Student: This site poses an awkward chemical problem. A binder has to pair with the backbone of an exposed strand, cover greasy and aromatic side chains beside it, and still satisfy a positively charged arginine nearby. The target is the inhibitor of vertebrate lysozyme from Acetobacter, possibly one domain of it, and the binder is a minibinder of 89 residues. Here are the two starting sequences.
Target: MNADHIFYCNTRAETRKRTNTMRCLKITLLTLCLATPALAQNGTYTAELAHGPKFAKAYQKMAQLPAWVTGKDVVSVPTKAITLSGHSYTVGHLCKPHDCGDNQLDIVFADDGKATWGLLSRTYGKTLYQMPLGEPEPAILDALQASYRSNNPN
Starting binder: MKKKKKVKHIKLKESKNDDDLTFEVELSFVYSEDEDPEELVEEYIEELFEEIEKVLGLDKIMIFYIDIEDYENENGERVITIRIRFKAL

Backbone model:
């Protein structure tokens, strides 16, 4: 339950090329229709970015507990770009498998790869516990809270 | 029985550098060498959250410090002490 999930994601990316190709067919054509799924990588998924070469060191330093946060099974959504005070950042969201409503992590990634900041959100009973990770400044903490609210609209 | 831990205390602590009212809770427990301390810490943090809710009944809490010490006491026992400092939102 570790690197295997990453491997599965990678193997999906190669199914194919049926791309240019068109020619076969025409009619077929339409066939192109294809397609599909090669899901556009508009935003890198949060877990892929957090464990990728640019941010893995900063993320591991930031995210020491709880154990699910560094696990390979996390539920992950695509990241989004934001701008704060003229600087670019990327925001992502993760949650704990099988318990996403009650265990969530919002993350801001610094554009230069040198830092990440997080907001860990846990619901226990009727109380929401939030813990900032990585000592975010107020503007970053506000962005983390906005990400939490965007992923928890009710 | 695995429920042999104690919440040591909950203290109201005022920040000297801020006007914010802050709180601290602490739990200490002895553990044996065949137990995994990281797993115990995660379990006991949830028990600390349960005590915070029972005592304070807050809707939303911002945690700004967790301090976890793993040490050997004067009797040669392995001890973990978890401290959480937080404020109400």
How does the starting design meet the problem?

Tutor: With two elements. Its strand 3 runs along the target's strand from Thr127 to Pro132, pairing backbone to backbone through Asp59, Ile61 and Ile63. Its helix 1 lays Phe49 and several glutamates over the target's Arg122, Tyr124 and Tyr129. Every structure and every effect on binding discussed here was computed by a structure prediction model that scores interfaces; nothing was measured, so real binding remains unknown.

Student: Take isoleucine in place of Phe49 on helix 1, together with aspartate in place of Ile63 on strand 3. What did the old residues touch?

Tutor: Phe49 covers the target's Arg122 and Tyr129, and its backbone hydrogen-bonds to Tyr129. Ile63 lies against Tyr129 and Met131 and pairs with the backbone of Gln130. Predicted affinity decreases greatly, and the best design so far stays the starting one. The model no longer places either residue reliably. A charged aspartate probably suits this greasy patch poorly, but the two mutations can't be separated.

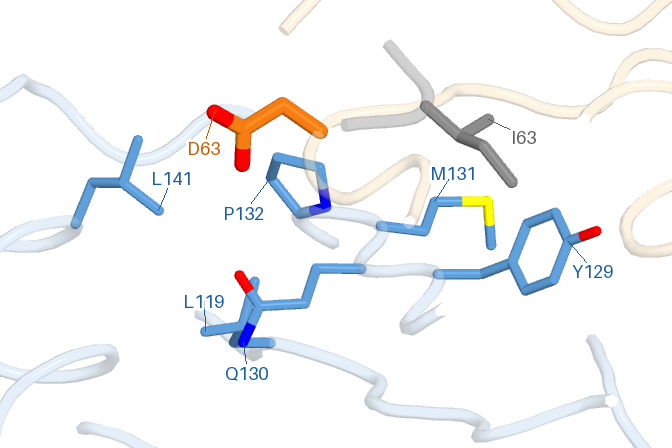
Aspartate in place of Ile63, laid onto the earlier design's pose near the target's Tyr129, Gln130 and Met131 (old side chain gray, new one orange, target blue). Each close-up shows one of several predicted models, with close polar atoms joined by dashes; the description keeps to bonds found in a majority of the models.

Student: Now three trims: alanine in place of Ile52 on helix 1, and valine in place of both Ile61 and Ile68 on strand 3.

Tutor: Ile61 matters most here: it packs against the target's Thr127 and Tyr129 and pairs with the backbones of Leu128 and Gln130. Ile52 only grazes Tyr129, and Ile68 only grazes Leu65. The variant ranks about level in the predictions, so it isn't carried forward. Val61 keeps the backbone pairing and Tyr129 but gives up Thr127, while the two outer positions lose their faint contacts. Valine is only slightly smaller than isoleucine, which may be why so little changes.

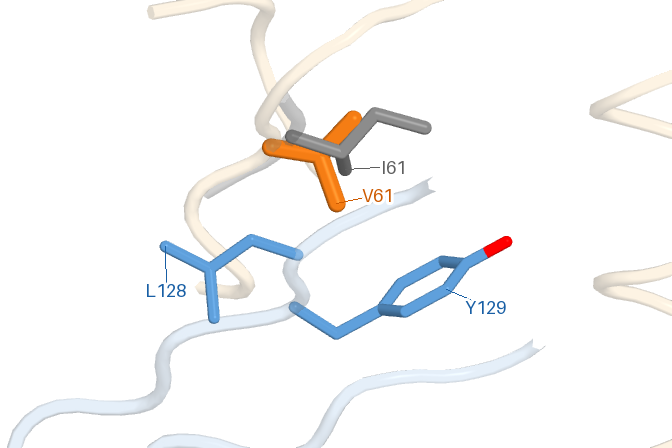
Valine in place of Ile61, with the old binder laid onto the new pose, beside the target's Leu128 and Tyr129.

Student: What about leucine in place of Glu42 on helix 1, with tryptophan in place of Asp59 at the start of strand 3?

Tutor: Glu42's side chain hydrogen-bonds to the backbone of the target's Ala67, and Asp59 pairs backbone to backbone with Leu128. This pair is predicted to bind worse, and the best design so far is unchanged. Neither new residue gets a dependable position. Leucine can't make Glu42's side-chain hydrogen bond, which may contribute; tryptophan's share is unknown.

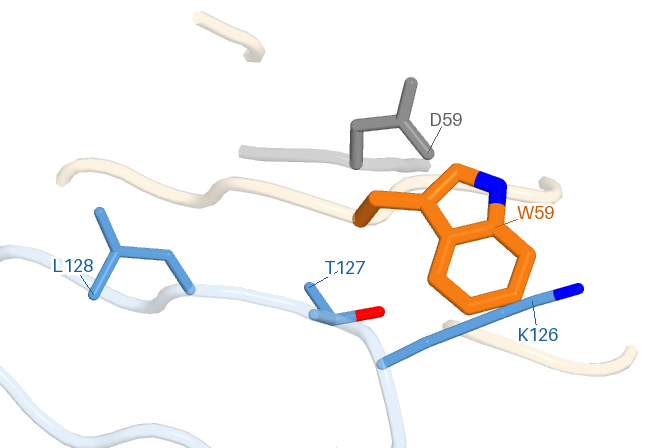
Tryptophan in place of Asp59, laid onto the earlier design's pose, near the target's Lys126, Thr127 and Leu128.

Student: Next, lysine in place of Glu53 on helix 1, alanine in place of Ile66 on strand 3 and histidine in place of Leu89 on strand 4.

Tutor: Glu53's side chain hydrogen-bonds to the backbone of the target's Lys126, Ile66 rests on Met131, and Leu89 is only marginally near Gln130 and Gln145. The variant ranks far lower by prediction and is dropped, with no trustworthy contacts left to read at the three positions. One plausible factor is charge: Lys53 puts a positive group near the target's own Lys126.

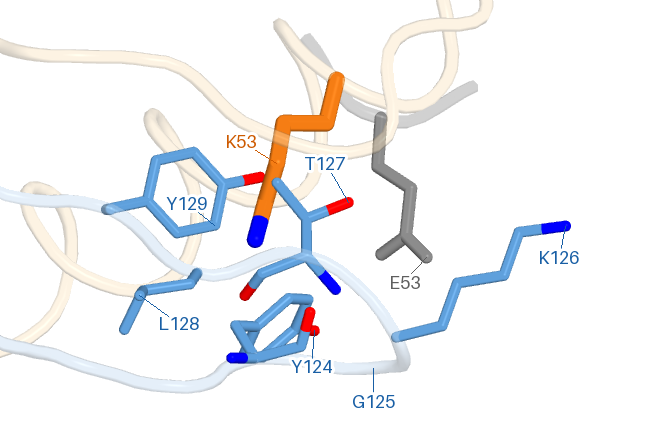
Lysine in place of Glu53, laid onto the earlier design's pose, near the target's Tyr124, Lys126 and Thr127.

Student: Then glutamate in place of Phe49, valine in place of Ile61 and tryptophan in place of Met62?

Tutor: You know Phe49 and Ile61. Met62, also on strand 3, packs against the target's Leu119, Gln130 and Pro132. The trio is predicted to bind much more weakly, so the starting design still leads. The modelled interface is too uncertain to interpret. Since valine at 61 was tolerated earlier, suspicion falls on the other two; glutamate swaps an aromatic ring for a charge beside Tyr129.

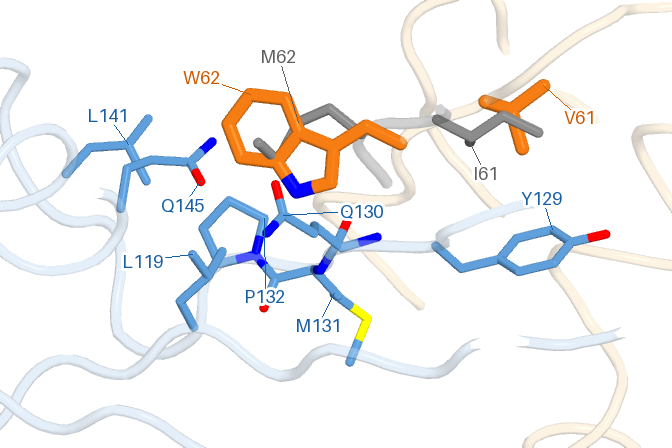
Valine in place of Ile61 and tryptophan in place of Met62, laid onto the earlier design's pose, near the target's Leu119, Tyr129 and Pro132.

Student: A single mutation now: alanine in place of Glu46 on helix 1.

Tutor: Glu46 forms a salt bridge with the target's Arg122. Predicted affinity stays about the same, and the best design so far is kept. The pose shifts, and Ala46 now rests against Tyr124. Perhaps that contact offsets the lost salt bridge; either way, the charge pair doesn't look essential in this context.

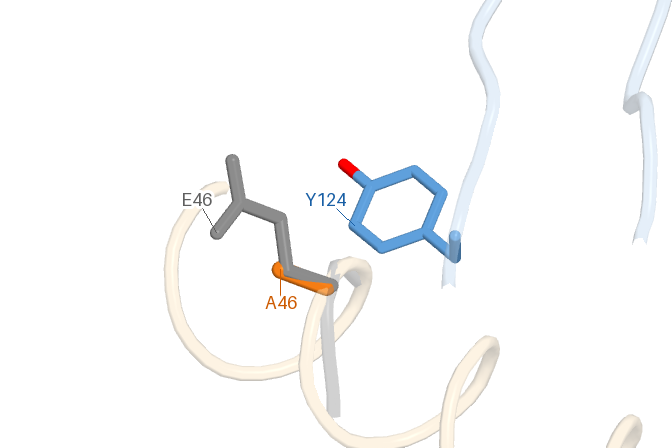
Alanine in place of Glu46, with the old binder laid onto the new pose, beside the target's Tyr124.

Student: How about leucine in place of Phe49 with tyrosine in place of Ile61?

Tutor: Both old residues pack on the target's Tyr129, and Ile61 also touches Thr127. Together the mutations are predicted to bind far worse, and they are not kept. The model can't fix either residue in place. Leucine is greasy but has no aromatic ring, and tyrosine is much bulkier than isoleucine; either could hurt.

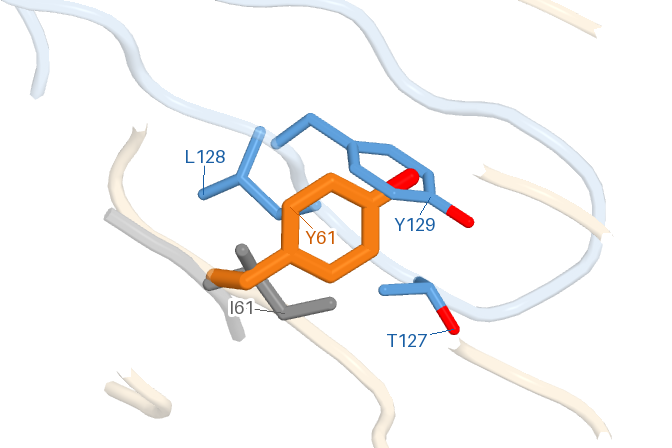
Tyrosine in place of Ile61, laid onto the earlier design's pose, near the target's Thr127, Leu128 and Tyr129.

Student: Valine in place of Leu58, in the loop before strand 3?

Tutor: Leu58 contributes a backbone hydrogen bond to the target's Thr127. Here predicted affinity increases, and this variant becomes the best design so far. Val58 keeps the same hydrogen bond while the pose shifts. Elsewhere, the binder's Lys60 gains a hydrogen bond and packing with Gln130, and Met62 loses Leu119. The Lys60 contacts may account for the gain, since position 58 itself touches nothing new.

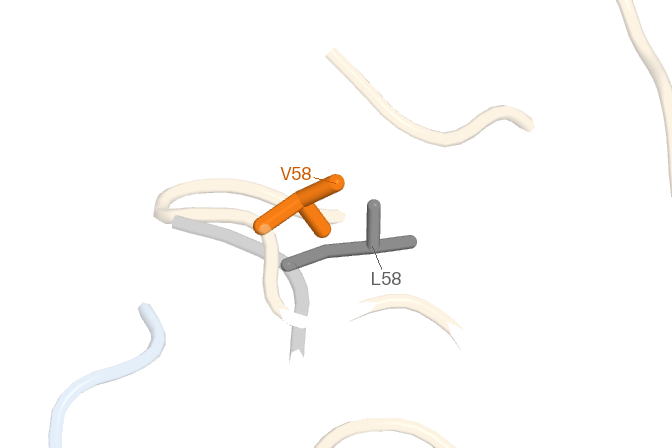
Valine in place of Leu58, with the old binder laid onto the new pose; no target residue is close enough to be drawn.

Student: On that new background, leucine in place of Ile61, alone.

Tutor: Ile61 still packs on Thr127 and Tyr129 and pairs with the backbones of Leu128 and Gln130. Leucine there is predicted to bind more weakly, so Ile61 stays. Curiously, Leu61 keeps every one of those contacts. The pose shifts and Glu46 loses its packing on Tyr124, a possible cause, though the contacts explain little.

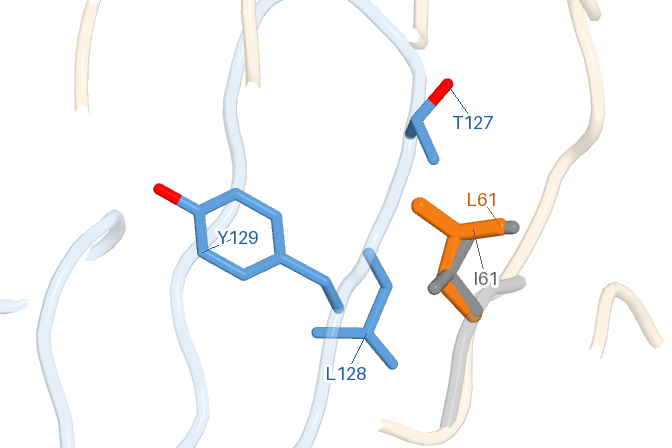
Leucine in place of Ile61, near the target's Thr127, Leu128 and Tyr129.

Student: Leucine in place of Glu46, methionine in place of Glu50 and tryptophan in place of Ile63?

Tutor: Glu46 holds Arg122 and packs on Tyr124, Glu50 hydrogen-bonds to and packs on Tyr124, and Ile63 covers Tyr129 and Met131 while pairing with Gln130. The variant ranks far lower in the predictions, leaving the Val58 design in front. None of the new contacts can be trusted. Two acids are lost and a large ring is added, and nothing here separates those effects.

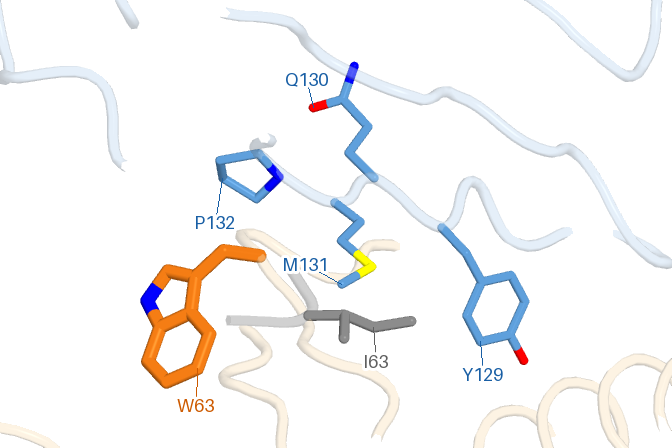
Tryptophan in place of Ile63, laid onto the earlier design's pose, near the target's Tyr129, Gln130 and Met131.

Student: Threonine in place of Ile63, aspartate in place of Glu69 and aspartate in place of Asn73, all on strand 3.

Tutor: Besides Ile63, only Glu69 comes near the target, loosely, around Arg12, Glu14, Arg16 and Arg18. This one is predicted to bind worse, and is set aside. The binder takes a different pose: Thr63 meets Pro132 and loses its former partners, while positions 69 and 73 have no steady contact. Threonine is more polar than isoleucine, which may fit the greasy patch less well.

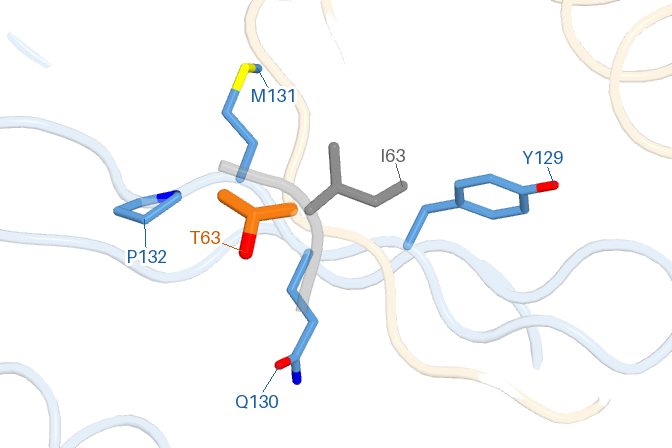
Threonine in place of Ile63, near the target's Tyr129, Met131 and Pro132.

Student: Valine in place of Glu46, proline in place of Phe49 and arginine in place of Asp70?

Tutor: Glu46 and Phe49 both engage Arg122 and Tyr124, with Phe49 also on Tyr129; Asp70, on strand 3, touches nothing steadily. Predicted affinity drops sharply, and the variant is rejected without a reliable placement for any of the three. Proline commonly disrupts helices, so it is a likely contributor at position 49.

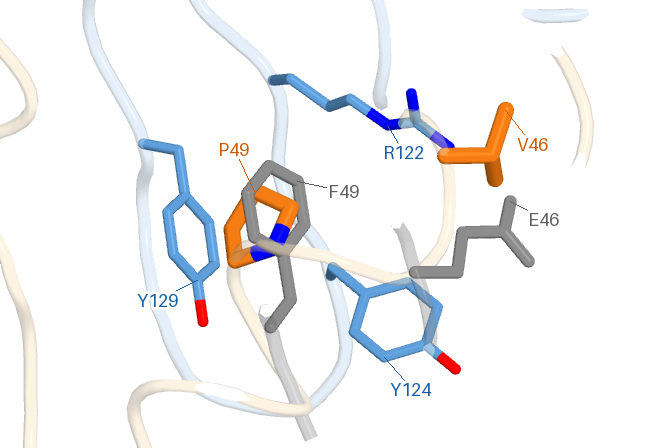
Proline in place of Phe49 and valine in place of Glu46, laid onto the earlier design's pose, near the target's Arg122, Tyr124 and Tyr129.

Student: Valine in place of both Ile61 and Ile66, plus glutamine in place of Leu89.

Tutor: Ile61 has its familiar contacts, Ile66 packs on Met131, and Leu89 has no steady one. Together they are predicted to bind more tightly, and all three join the best design so far. Val61 keeps its backbone pairing and Tyr129 but not Thr127, Val66 stays on Met131, and Gln89 remains free of the target. The pose shifts, but these contacts don't explain the gain or show which mutation brings it.

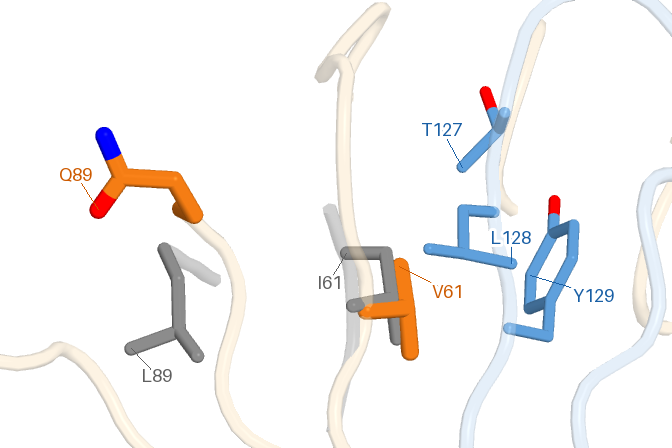
Valine in place of Ile61 and glutamine in place of Leu89, near the target's Thr127, Leu128 and Tyr129.

Student: Isoleucine back in place of Val61, with alanine in place of Ile63?

Tutor: Val61 pairs with Leu128 and Gln130 and packs on Tyr129; Ile63 pairs with Gln130 and packs on Met131. The combination is predicted to bind far worse, so Val61 and Ile63 remain. No clear interface emerges. Isoleucine at 61 served earlier designs, so the smaller alanine, which covers less of Met131, is the likelier problem, though that isn't isolated.

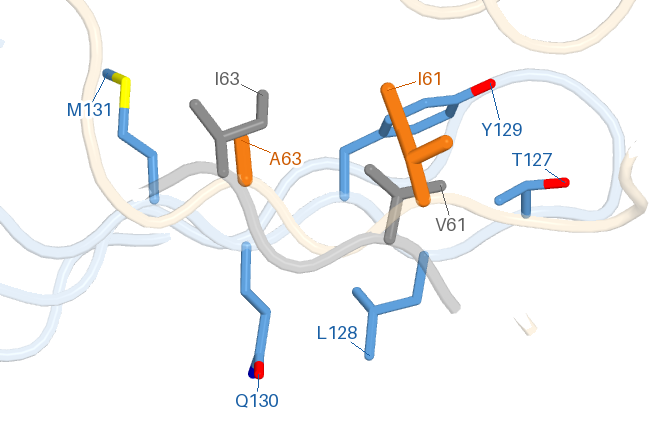
Isoleucine in place of Val61 and alanine in place of Ile63, laid onto the earlier design's pose, near the target's Leu128, Tyr129 and Met131.

Student: Isoleucine in place of Glu50 and histidine in place of Met62?

Tutor: Glu50 hydrogen-bonds to Tyr124 and packs on it, while Met62 packs on Gln130 and Pro132. The pair ranks much lower by prediction and goes no further, its contacts left unresolved. Isoleucine can't replace the acid's hydrogen bond, and histidine is more polar than methionine; either might matter.

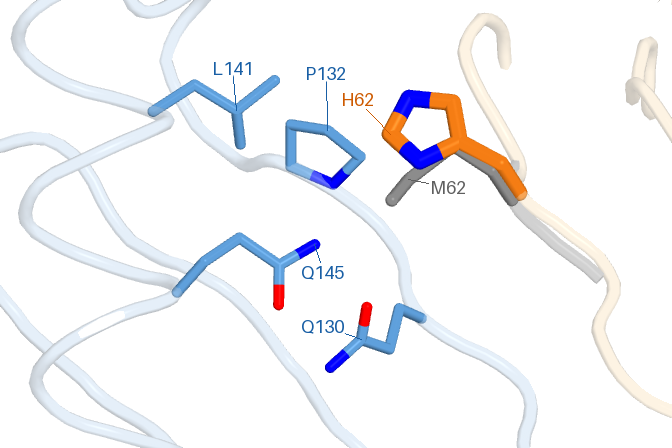
Histidine in place of Met62, laid onto the earlier design's pose, near the target's Gln130 and Pro132.

Student: Glutamine in place of Glu38 and tyrosine in place of Phe49, both on helix 1.

Tutor: Glu38 is only loosely near Ala67; Phe49 packs on Arg122, Tyr124 and Tyr129, with its backbone hydrogen bond to Tyr129. Predicted affinity increases, and both mutations are carried forward. Gln38 now packs on Leu65. Tyr49 keeps the two tyrosines and the backbone bond but gives up Arg122. Tyrosine preserves the aromatic ring, which probably helps it fit, though the two contributions can't be divided.

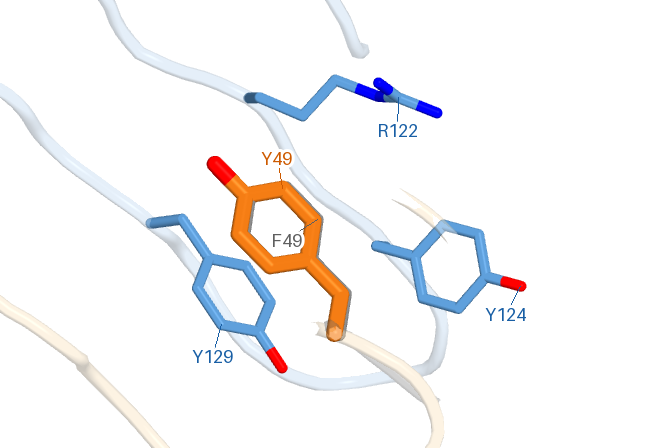
Tyrosine in place of Phe49, with the old binder laid onto the new pose, near the target's Arg122, Tyr124 and Tyr129.

Student: Glutamine in place of Glu42 and histidine in place of Glu46?

Tutor: Glu42 packs on Pro66 and hydrogen-bonds to Ala67's backbone; Glu46 packs on Arg122 and Tyr124 and makes the salt bridge. This variant is predicted to bind far more weakly, so both glutamates stay. The pose shifts, leaving Gln42 and His46 with only glancing contacts, although Lys60 gains packing on Leu128. Losing two negative charges near Arg122 may be part of it.

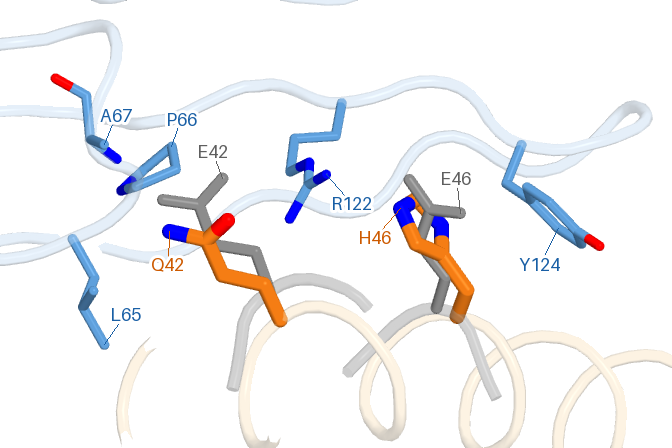
Glutamine in place of Glu42 and histidine in place of Glu46, near the target's Pro66, Ala67, Arg122 and Tyr124.

Student: And glutamate in place of Tyr49, with isoleucine in place of Tyr65 on strand 3?

Tutor: Tyr49 packs on Tyr124 and Tyr129, and Tyr65 has no steady contact. The predictions put it far below the best design so far, which therefore stands. Neither new residue is placed with any certainty. Glutamate again removes the aromatic ring, the likelier cause given that Tyr65 sits idle.

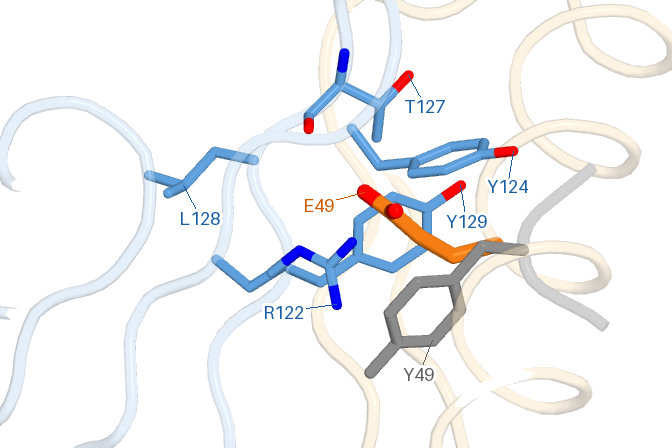
Glutamate in place of Tyr49, laid onto the earlier design's pose, near the target's Arg122, Tyr124 and Tyr129.

Student: So which design ends up on top?

Tutor: The one with Gln38, Tyr49, Val58, Val61, Val66 and Gln89, predicted to bind far better than the start.
Final binder: MKKKKKVKHIKLKESKNDDDLTFEVELSFVYSEDEDPQELVEEYIEELYEEIEKVLGVDKVMIFYVDIEDYENENGERVITIRIRFKAQ

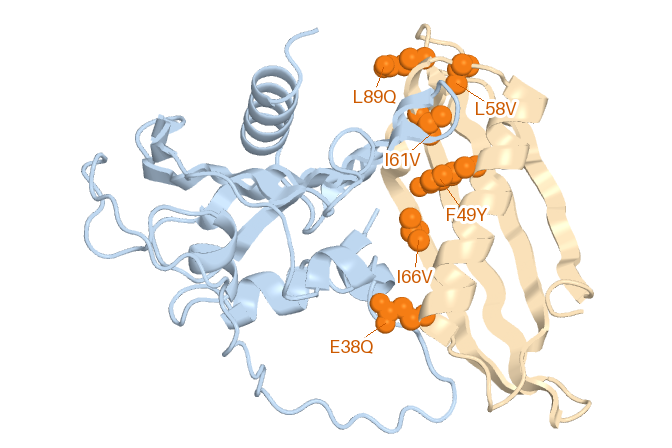
The whole final complex, target pale blue and binder pale orange, with the side chains that differ from the start as orange spheres.

Student: What does this target want from a binder, then?

Tutor: The predictions favor a strand that pairs with the target's Leu128 and Gln130 through positions 59, 61 and 63. At 61, valine or isoleucine serves; leucine alone lowers the ranking, and tyrosine appears only in a poor combination. Position 63 favors isoleucine: aspartate, tryptophan, threonine and alanine all sit in lower-ranked variants, though never alone. Methionine at 62 and a branched greasy residue at 66 look sensible on similar, unisolated evidence. Valine at 58 is the clearest gain, because it was tried by itself.

On the helix, position 49 favors an aromatic side chain against Tyr124 and Tyr129. Isoleucine, leucine, glutamate and proline all fare badly there, always in company. Glutamates at 42, 50 and 53 make hydrogen bonds worth keeping, whereas the one at 46 can become alanine with little predicted change, at least in the starting design. What to avoid, then, is charge or excess bulk in the greasy strand patch, loss of the ring at 49, and careless removal of the helix's acids. Where mutations came together, treat the lesson as a lead to test one change at a time.